# Changing a nanobody, one side chain at a time

The starting design is a 115-residue nanobody that sits on a mostly helical face of its target, an RNase H type-1 domain-containing protein from unclassified Caudoviricetes.

Target: MIRSFSKSGSTSMLTDKEKAFNSYCLTNKEVSYNLMRIEMAVVQMSYYCNRSSDVTLTTDSSEVLDAIYTVLTNEGFKYSFNLPNKVLTISIF

Starting binder: QVQLQESGGGLVQPGGSLRLSCAASGSNFRIYAMGWYRQPPGKQREWVATIFGDGPTLYADSVKGRFAISRDNAKNTVYLQMNDLKPEDTAVYYCNAAFFRRRSWGQGTQVTVSS

Structure prediction before any mutation:
């Protein structure tokens, strides 16, 4: 199933539920800002060949975290979150 | 669906400058991390620079201080200003639109730095 606009699955179509989720992630400023920061860390992790990276999020909201986790799971990342200090650890292995 | 078209490549002398452009078609340009990659002759494609929708930028170490990436969200266009060009900058330069691991690529534009 396609999770982004650039997915190569040629004939795949997003369901209405998937479209609504993507719209939420794009328009919710807390979700989109933290996703951008995570993507910056992923770009750097890939360039420097690091196995993992830590990102301090600006939120501990369960709704926002659930959206972030959903995106990361769909994109195939492994991750863990330390709620007291808001540190997300991401690995690509 | 995002389609990308690069322009601005060419032949330039060492120490010279070029500005590459990449026009994107499609909606929601602001959500994509826009980037430039390059493939030198006989080598693998390597990352050059990325600009995110809110304006933050990242650069490969080899181009920091010489290259500047920018974007114009109203025109759906990303730019790469390349200054103080060196022979090792010779490559096909590819524009890229990305959301995490998902990527769309342009066809590439040749940059040749030779005296």
């Amino acid at each position: 199933m396609i999770r982004s606009f650039s997915k190569s699955g040629s004939t795949s179509m997003l369901t209405d539920k998937e479209k609504a989720f993507n719209s939420y992630c794009l328009t919710n400023k807390e979700v989109s800002y933290n996703l951008m920061r995570i993507e910056m860390a992923v770009v750097q992790m890939s360039y420097y060949c690091n196995r993992s990276s830590d990102v301090t999020l600006t939120t501990d909201s369960s709704e926002v975290l659930d959206a972030i986790y959903t995106v990361l799971t769909n994109e195939g990342f492994k991750y863990s979150f330390n709620l007291p200090n808001k540190v997300l650890t991401i690995s690509i292995f | 669906q995002v389609q990308l078209q690069e322009s601005g490549g060419g032949l330039v002398q060492p120490g010279g400058s070029l500005r590459l452009s990449c026009a994107a078609s499609g909606s929601n340009f602001r959500i994509y991390a826009m980037g430039w990659y390059r493939q030198p002759p006989g080598k693998q494609r390597e990352w050059v620079a990325t600009i995110f929708g809110d304006g933050p930028t990242l650069y490969a170490d080899s181009v920091k201080g010489r290259f500047a990436i920018s974007r114009d969200n109203a025109k759906n266009t990303v730019y790469l200003q390349m200054n103080d060009l060196k022979p090792e900058d010779t490559a096909v330069y590819y524009c890229n639109a990305a959301f995490f691991r998902r990527r769309s690529w342009g066809q590439g534009t040749q940059v040749t730095v030779s005296s």

The binder's CDR2 loop lies across target residues M36, M40 and V43, while framework residues W47, A60 and D61 gather around the target's Y47. In CDR3, F100 nestles among target residues L35, I38, E39, V71, E75 and F77, and R102 forms a salt bridge with that E75. Numbering is sequential along each chain, not by an antibody scheme.

All structures and binding changes here come from a computational model judging predicted interfaces, not from measurement. Each mutant is built on the running best and compared with it.

## 1. Y to Q at position 32

Y32, in the binder's CDR1, has no steady contact with the target. What happens to affinity when it becomes glutamine?

Result: Predicted affinity rises, and the change is kept. Q32 rests against the target's M1, while binder D61 gains packing with target Y48 and binder R101 hydrogen-bonds to the backbone of target E75. Some of the benefit may therefore be indirect.

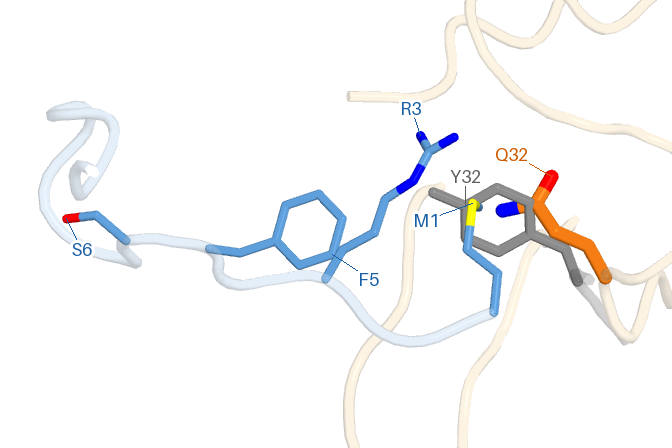
Y (gray) to Q (orange) at position 32, with target residues M1, R3, F5 and S6 in blue. Throughout, dashed lines are the polar contacts of just the one model drawn; the discussion ignores those that don't recur across predictions.

## 2. P to L at position 56

P56, in CDR2, sits against the target's M36 and M40. True or false: leucine here would cost some binding.

Result: True, much of the predicted binding is lost. The model cannot place this mutant with confidence. Leucine is also hydrophobic, so proline's compact ring or its restraint on the loop may be what matters.

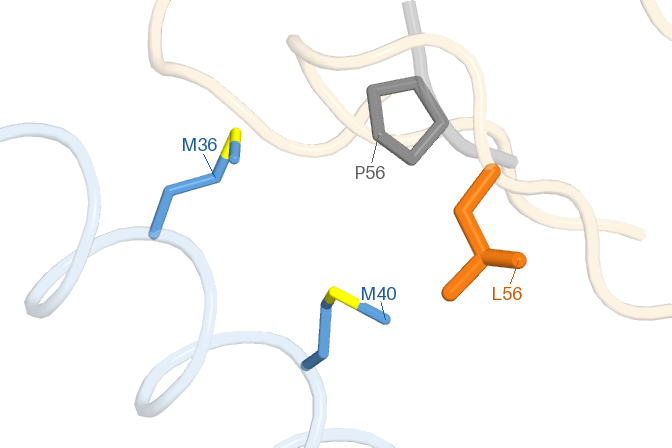
P to L at position 56, beside target residues M36 and M40.

## 3. F to D at position 52

F52, also in CDR2, covers the target's M36, E39, M40 and V43. Tighter or looser binding with aspartate?

Result: Far looser, the model predicts. No reliable arrangement emerges, plausibly because a short negative side chain leaves a greasy patch uncovered and faces the target's negative E39.

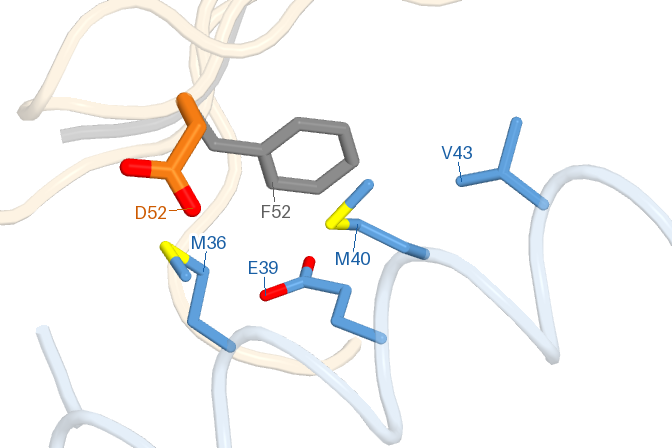
F to D at position 52, laid onto the earlier design's pose, with target residues M36, E39, M40 and V43.

## 4. P to D at position 56

The binder's P56 leans on target methionines M36 and M40. How does affinity respond to aspartate here?

Result: Computed affinity falls sharply, and the binder's placement becomes uncertain. Charge probably suits these methionines poorly, but leucine also fails, which points to a need for proline's shape.

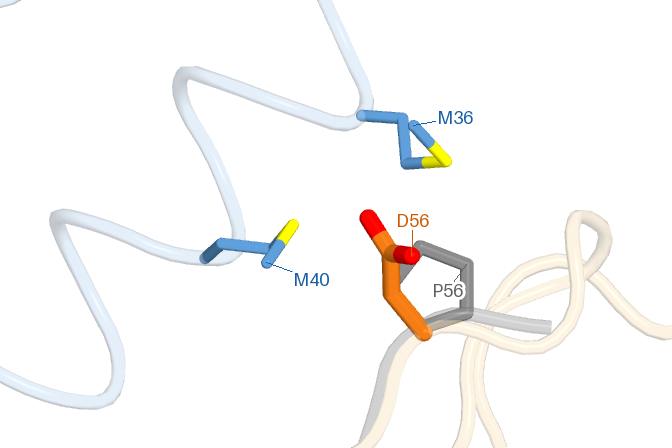
P to D at position 56, laid onto the earlier design's pose, with target residues M36 and M40.

## 5. R to H at position 103

R103, in CDR3, has no consistent partner on the target. True or false: histidine would weaken binding.

Result: False; the mutant gains predicted binding and becomes the running best. H103 has no consistent partner either. The binder shifts, and its D54, R101 and R102 lose contacts with target M36, the E75 backbone and R3, respectively. The contacts do not explain the gain.

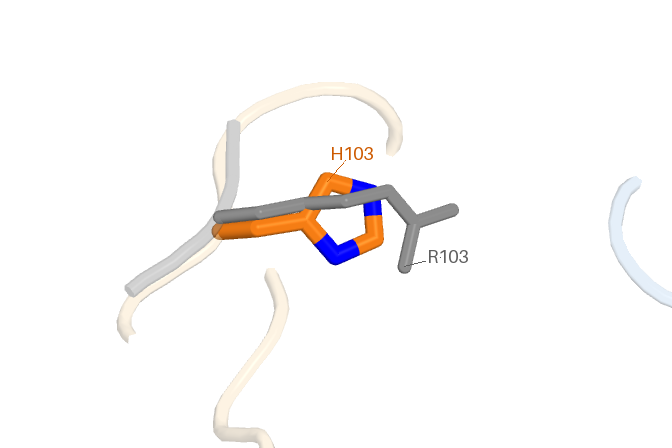
R to H at position 103, with no target residue near enough to draw.

## 6. R to G at position 101

R101, in CDR3, now lies against the target's F77 and I92. Does glycine make binding tighter or looser?

Result: Looser, by prediction. G101 only grazes F77, and although binder D54 regains target M36, that apparently cannot make up for the missing side chain.

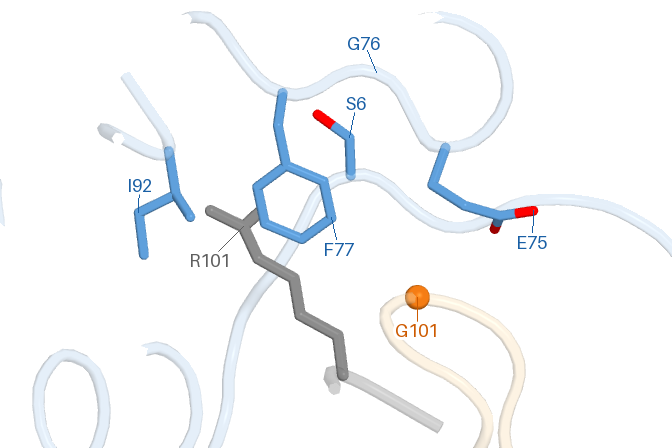
R to G at position 101, with target residues including E75, F77 and I92.

## 7. F to L at position 52

The ring of binder F52 spans the target's M36, E39, M40 and V43. What happens to affinity with leucine in its place?

Result: Modelled affinity falls. L52 keeps the first three contacts but misses V43. Binder A33 and T50 pick up target E39 and V43, while binder F100 loses target L72. Hydrophobicity alone seems insufficient without the ring's breadth.

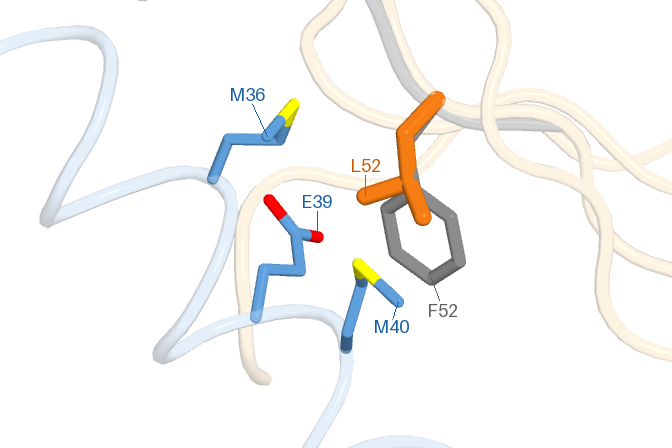
F to L at position 52, with the old binder laid onto the new pose beside target residues M36, E39 and M40.

## 8. D to Y at position 54

In the running best, CDR2's D54 makes no steady target contact. True or false: tyrosine would cost the binder some of its grip.

Result: False; predicted binding improves, and the change carries forward. Y54 lies against the target's S32, Y33 and M36 and hydrogen-bonds to S32. Binder R101 and R102 also gain contacts with target E75. Tyrosine probably helps by reaching further along the helix, offering a ring for packing and a hydroxyl for hydrogen bonding.

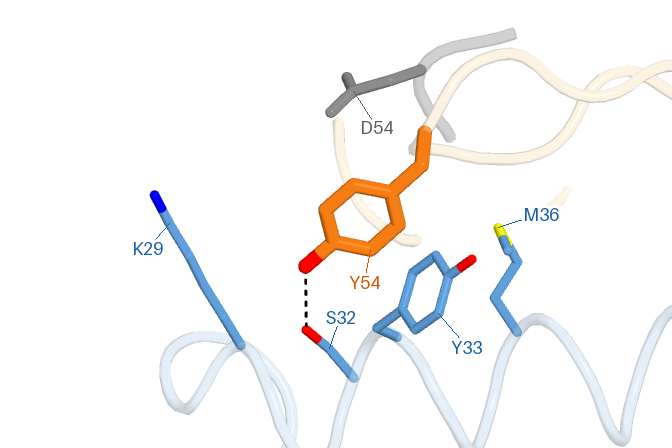
D to Y at position 54, with target residues K29, S32, Y33 and M36.

## 9. F to V at position 99

F99, in CDR3, touches the target's V71. Tighter or looser binding after a change to valine?

Result: Neither, really, in the model, so F99 stays. The binder shifts and V99 meets the target's R3 and F5 instead. Further contacts form near the target's N-terminus, perhaps offsetting losses such as binder I31's contact with target L26.

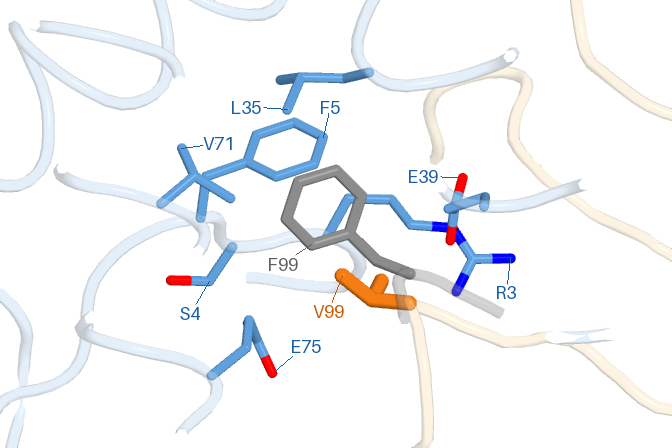
F to V at position 99, with target residues including R3, F5 and V71.

## 10. F to S at position 52

Binder F52 still rests on target M36, E39, M40 and V43. Where does affinity go with serine?

Result: Predicted affinity drops steeply. S52 reaches only M40. Despite some new contacts nearby, binder Y54 loses target S32 and binder P56 loses target M36, suggesting that the phenylalanine also helps seat its neighbors.

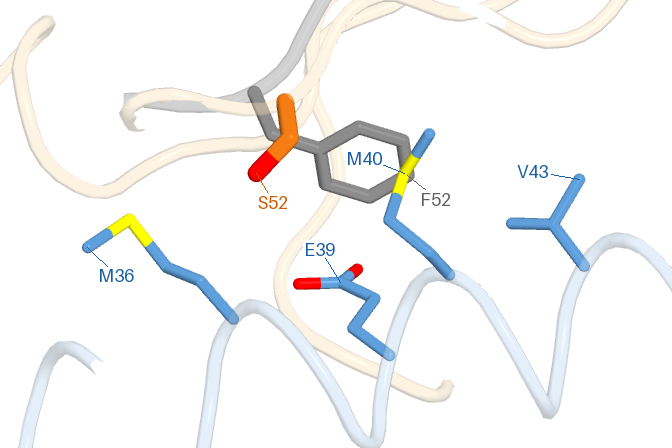
F to S at position 52, with target residues M36, E39, M40 and V43.

## 11. F to N at position 99

The binder's F99 makes a nonpolar contact with target V71. True or false: asparagine would sacrifice binding.

Result: True, and the computed loss is large. The model finds no convincing fit. Since the small valine is tolerated, polarity is a likelier cause than size.

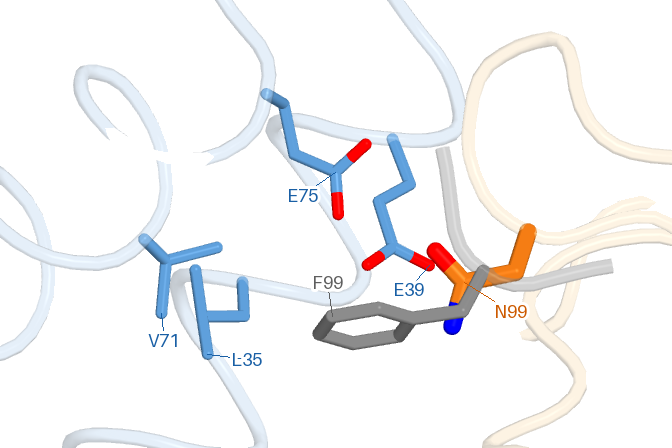
F to N at position 99, with target residues L35, E39, V71 and E75.

## 12. R to L at position 101

Binder R101 touches the target's F77 and hydrogen-bonds to its E75 backbone. Tighter or looser with leucine?

Result: Predicted binding is about the same, and R101 stays. L101 loses the hydrogen bond but keeps F77, while binder F99 adds target R3 and E75. Taken with glycine, this suggests that packing matters more here than charge.

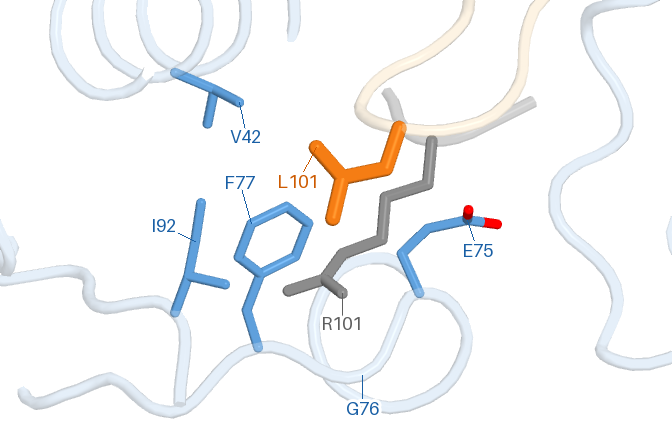
R to L at position 101, with target residues including E75, F77 and I92.

## 13. L to F at position 58

L58, in CDR2, fits against the target's M40, V43 and Q44. What does phenylalanine do to affinity?

Result: Expected affinity falls a long way. The complex cannot be modelled confidently, perhaps because the larger, rigid ring crowds a spot that leucine already fills.

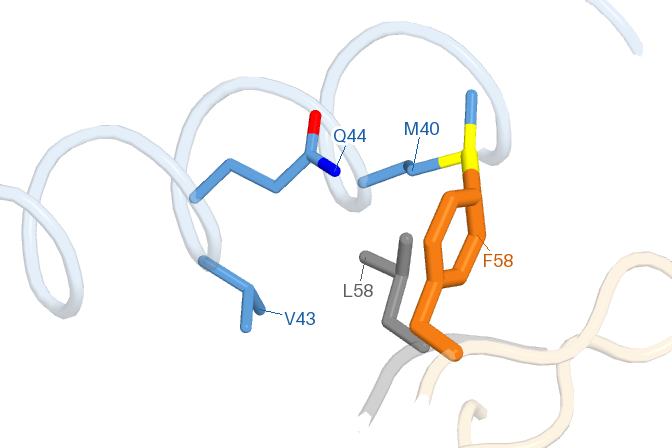
L to F at position 58, with target residues M40, V43 and Q44.

## 14. I to L at position 31

I31, in CDR1, contacts the target's L26. True or false: switching to leucine would cost binding.

Result: False; modelled binding is retained, though the change is not adopted. L31 keeps the same partner, and binder F99 adds target E75. Either branched shape appears to serve.

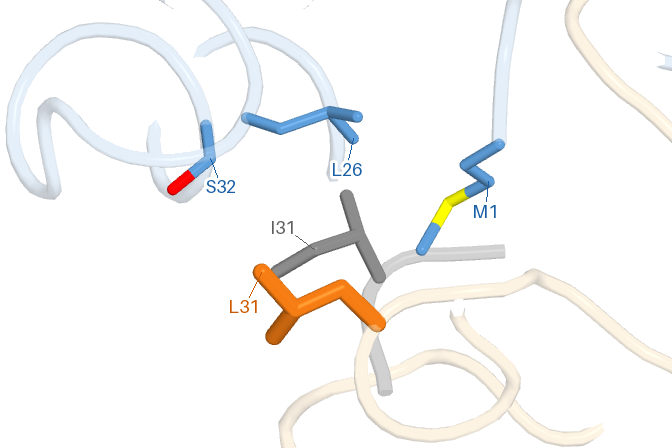
I to L at position 31, with target residues M1, L26 and S32.

## 15. F to Y at position 99

Binder F99 sits on target V71, and tyrosine adds a hydroxyl to its ring. Tighter or looser?

Result: Neither, by prediction, so the running best stands. Y99 trades V71 for the target's I2, F5 and E75. Binder F100 loses target V42 and binder R101 loses its hydrogen bond, so gains and losses may cancel.

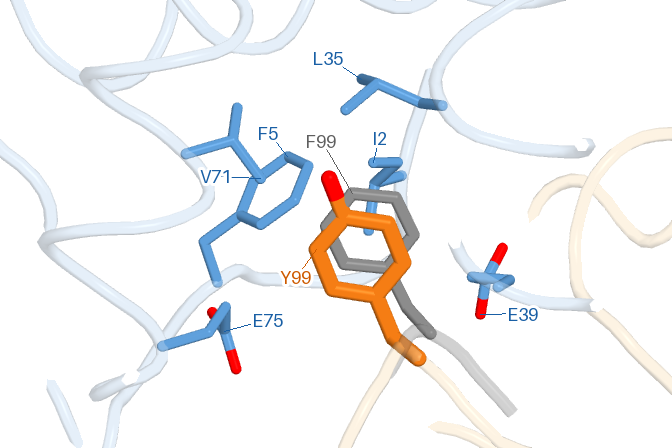
F to Y at position 99, with target residues including I2, F5, V71 and E75.

## 16. F to K at position 52

Binder F52 touches the target's acidic E39 as well as M36, M40 and V43. What happens to affinity when lysine is introduced?

Result: Predicted affinity falls heavily, with no dependable placement of the binder. Any attraction to E39 seems outweighed by losing the ring and putting a charge on a largely hydrophobic patch.

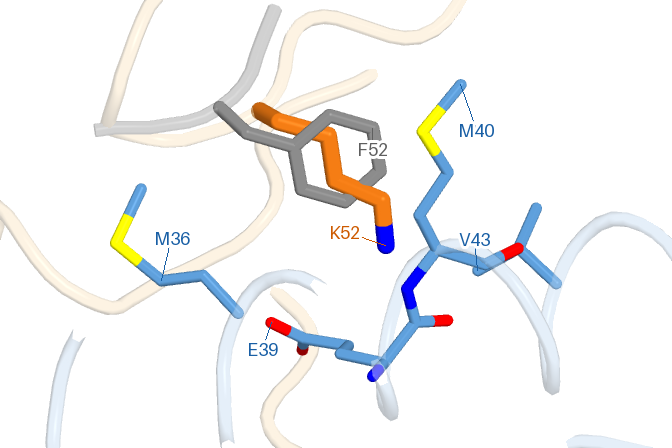
F to K at position 52, with target residues M36, E39, M40 and V43.

## What this target wants

The overall best is mutant 8, which combines Y to Q at position 32, D to Y at position 54 and R to H at position 103. It is predicted to bind far better than the start, through a confidently modelled interface.

Final binder: QVQLQESGGGLVQPGGSLRLSCAASGSNFRIQAMGWYRQPPGKQREWVATIFGYGPTLYADSVKGRFAISRDNAKNTVYLQMNDLKPEDTAVYYCNAAFFRRHSWGQGTQVTVSS

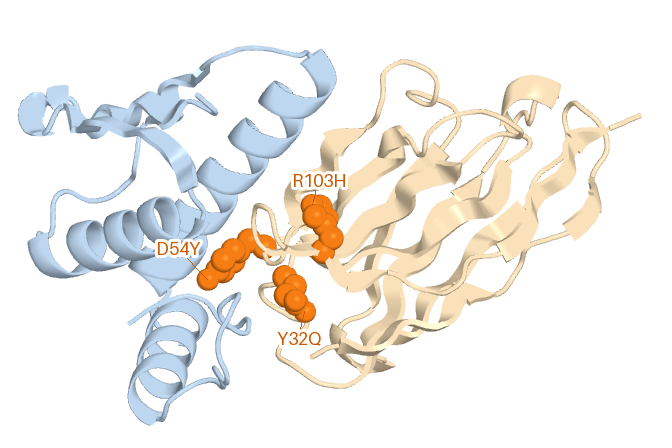
The final complex, with the target pale blue, the binder pale orange and side chains that differ from the start as orange spheres.

The predictions favor a closely fitted, hydrophobic CDR2 over the target's M36, M40 and V43: a broad ring at binder position 52, proline at 56 and leucine at 58, with tyrosine at 54 extending the contact along the helix.

In CDR3, they favor a largely nonpolar side chain at 99 and one at 101 long enough to lie against target F77. Binder F100, R102 and the framework contacts look important but are untested. Glutamine at 32 and histidine at 103 are favored for less clear reasons.

The changes to avoid, by these predictions, are smaller or charged residues at 52, replacing the proline at 56, extra bulk at 58, a small polar residue at 99 and removing the side chain at 101.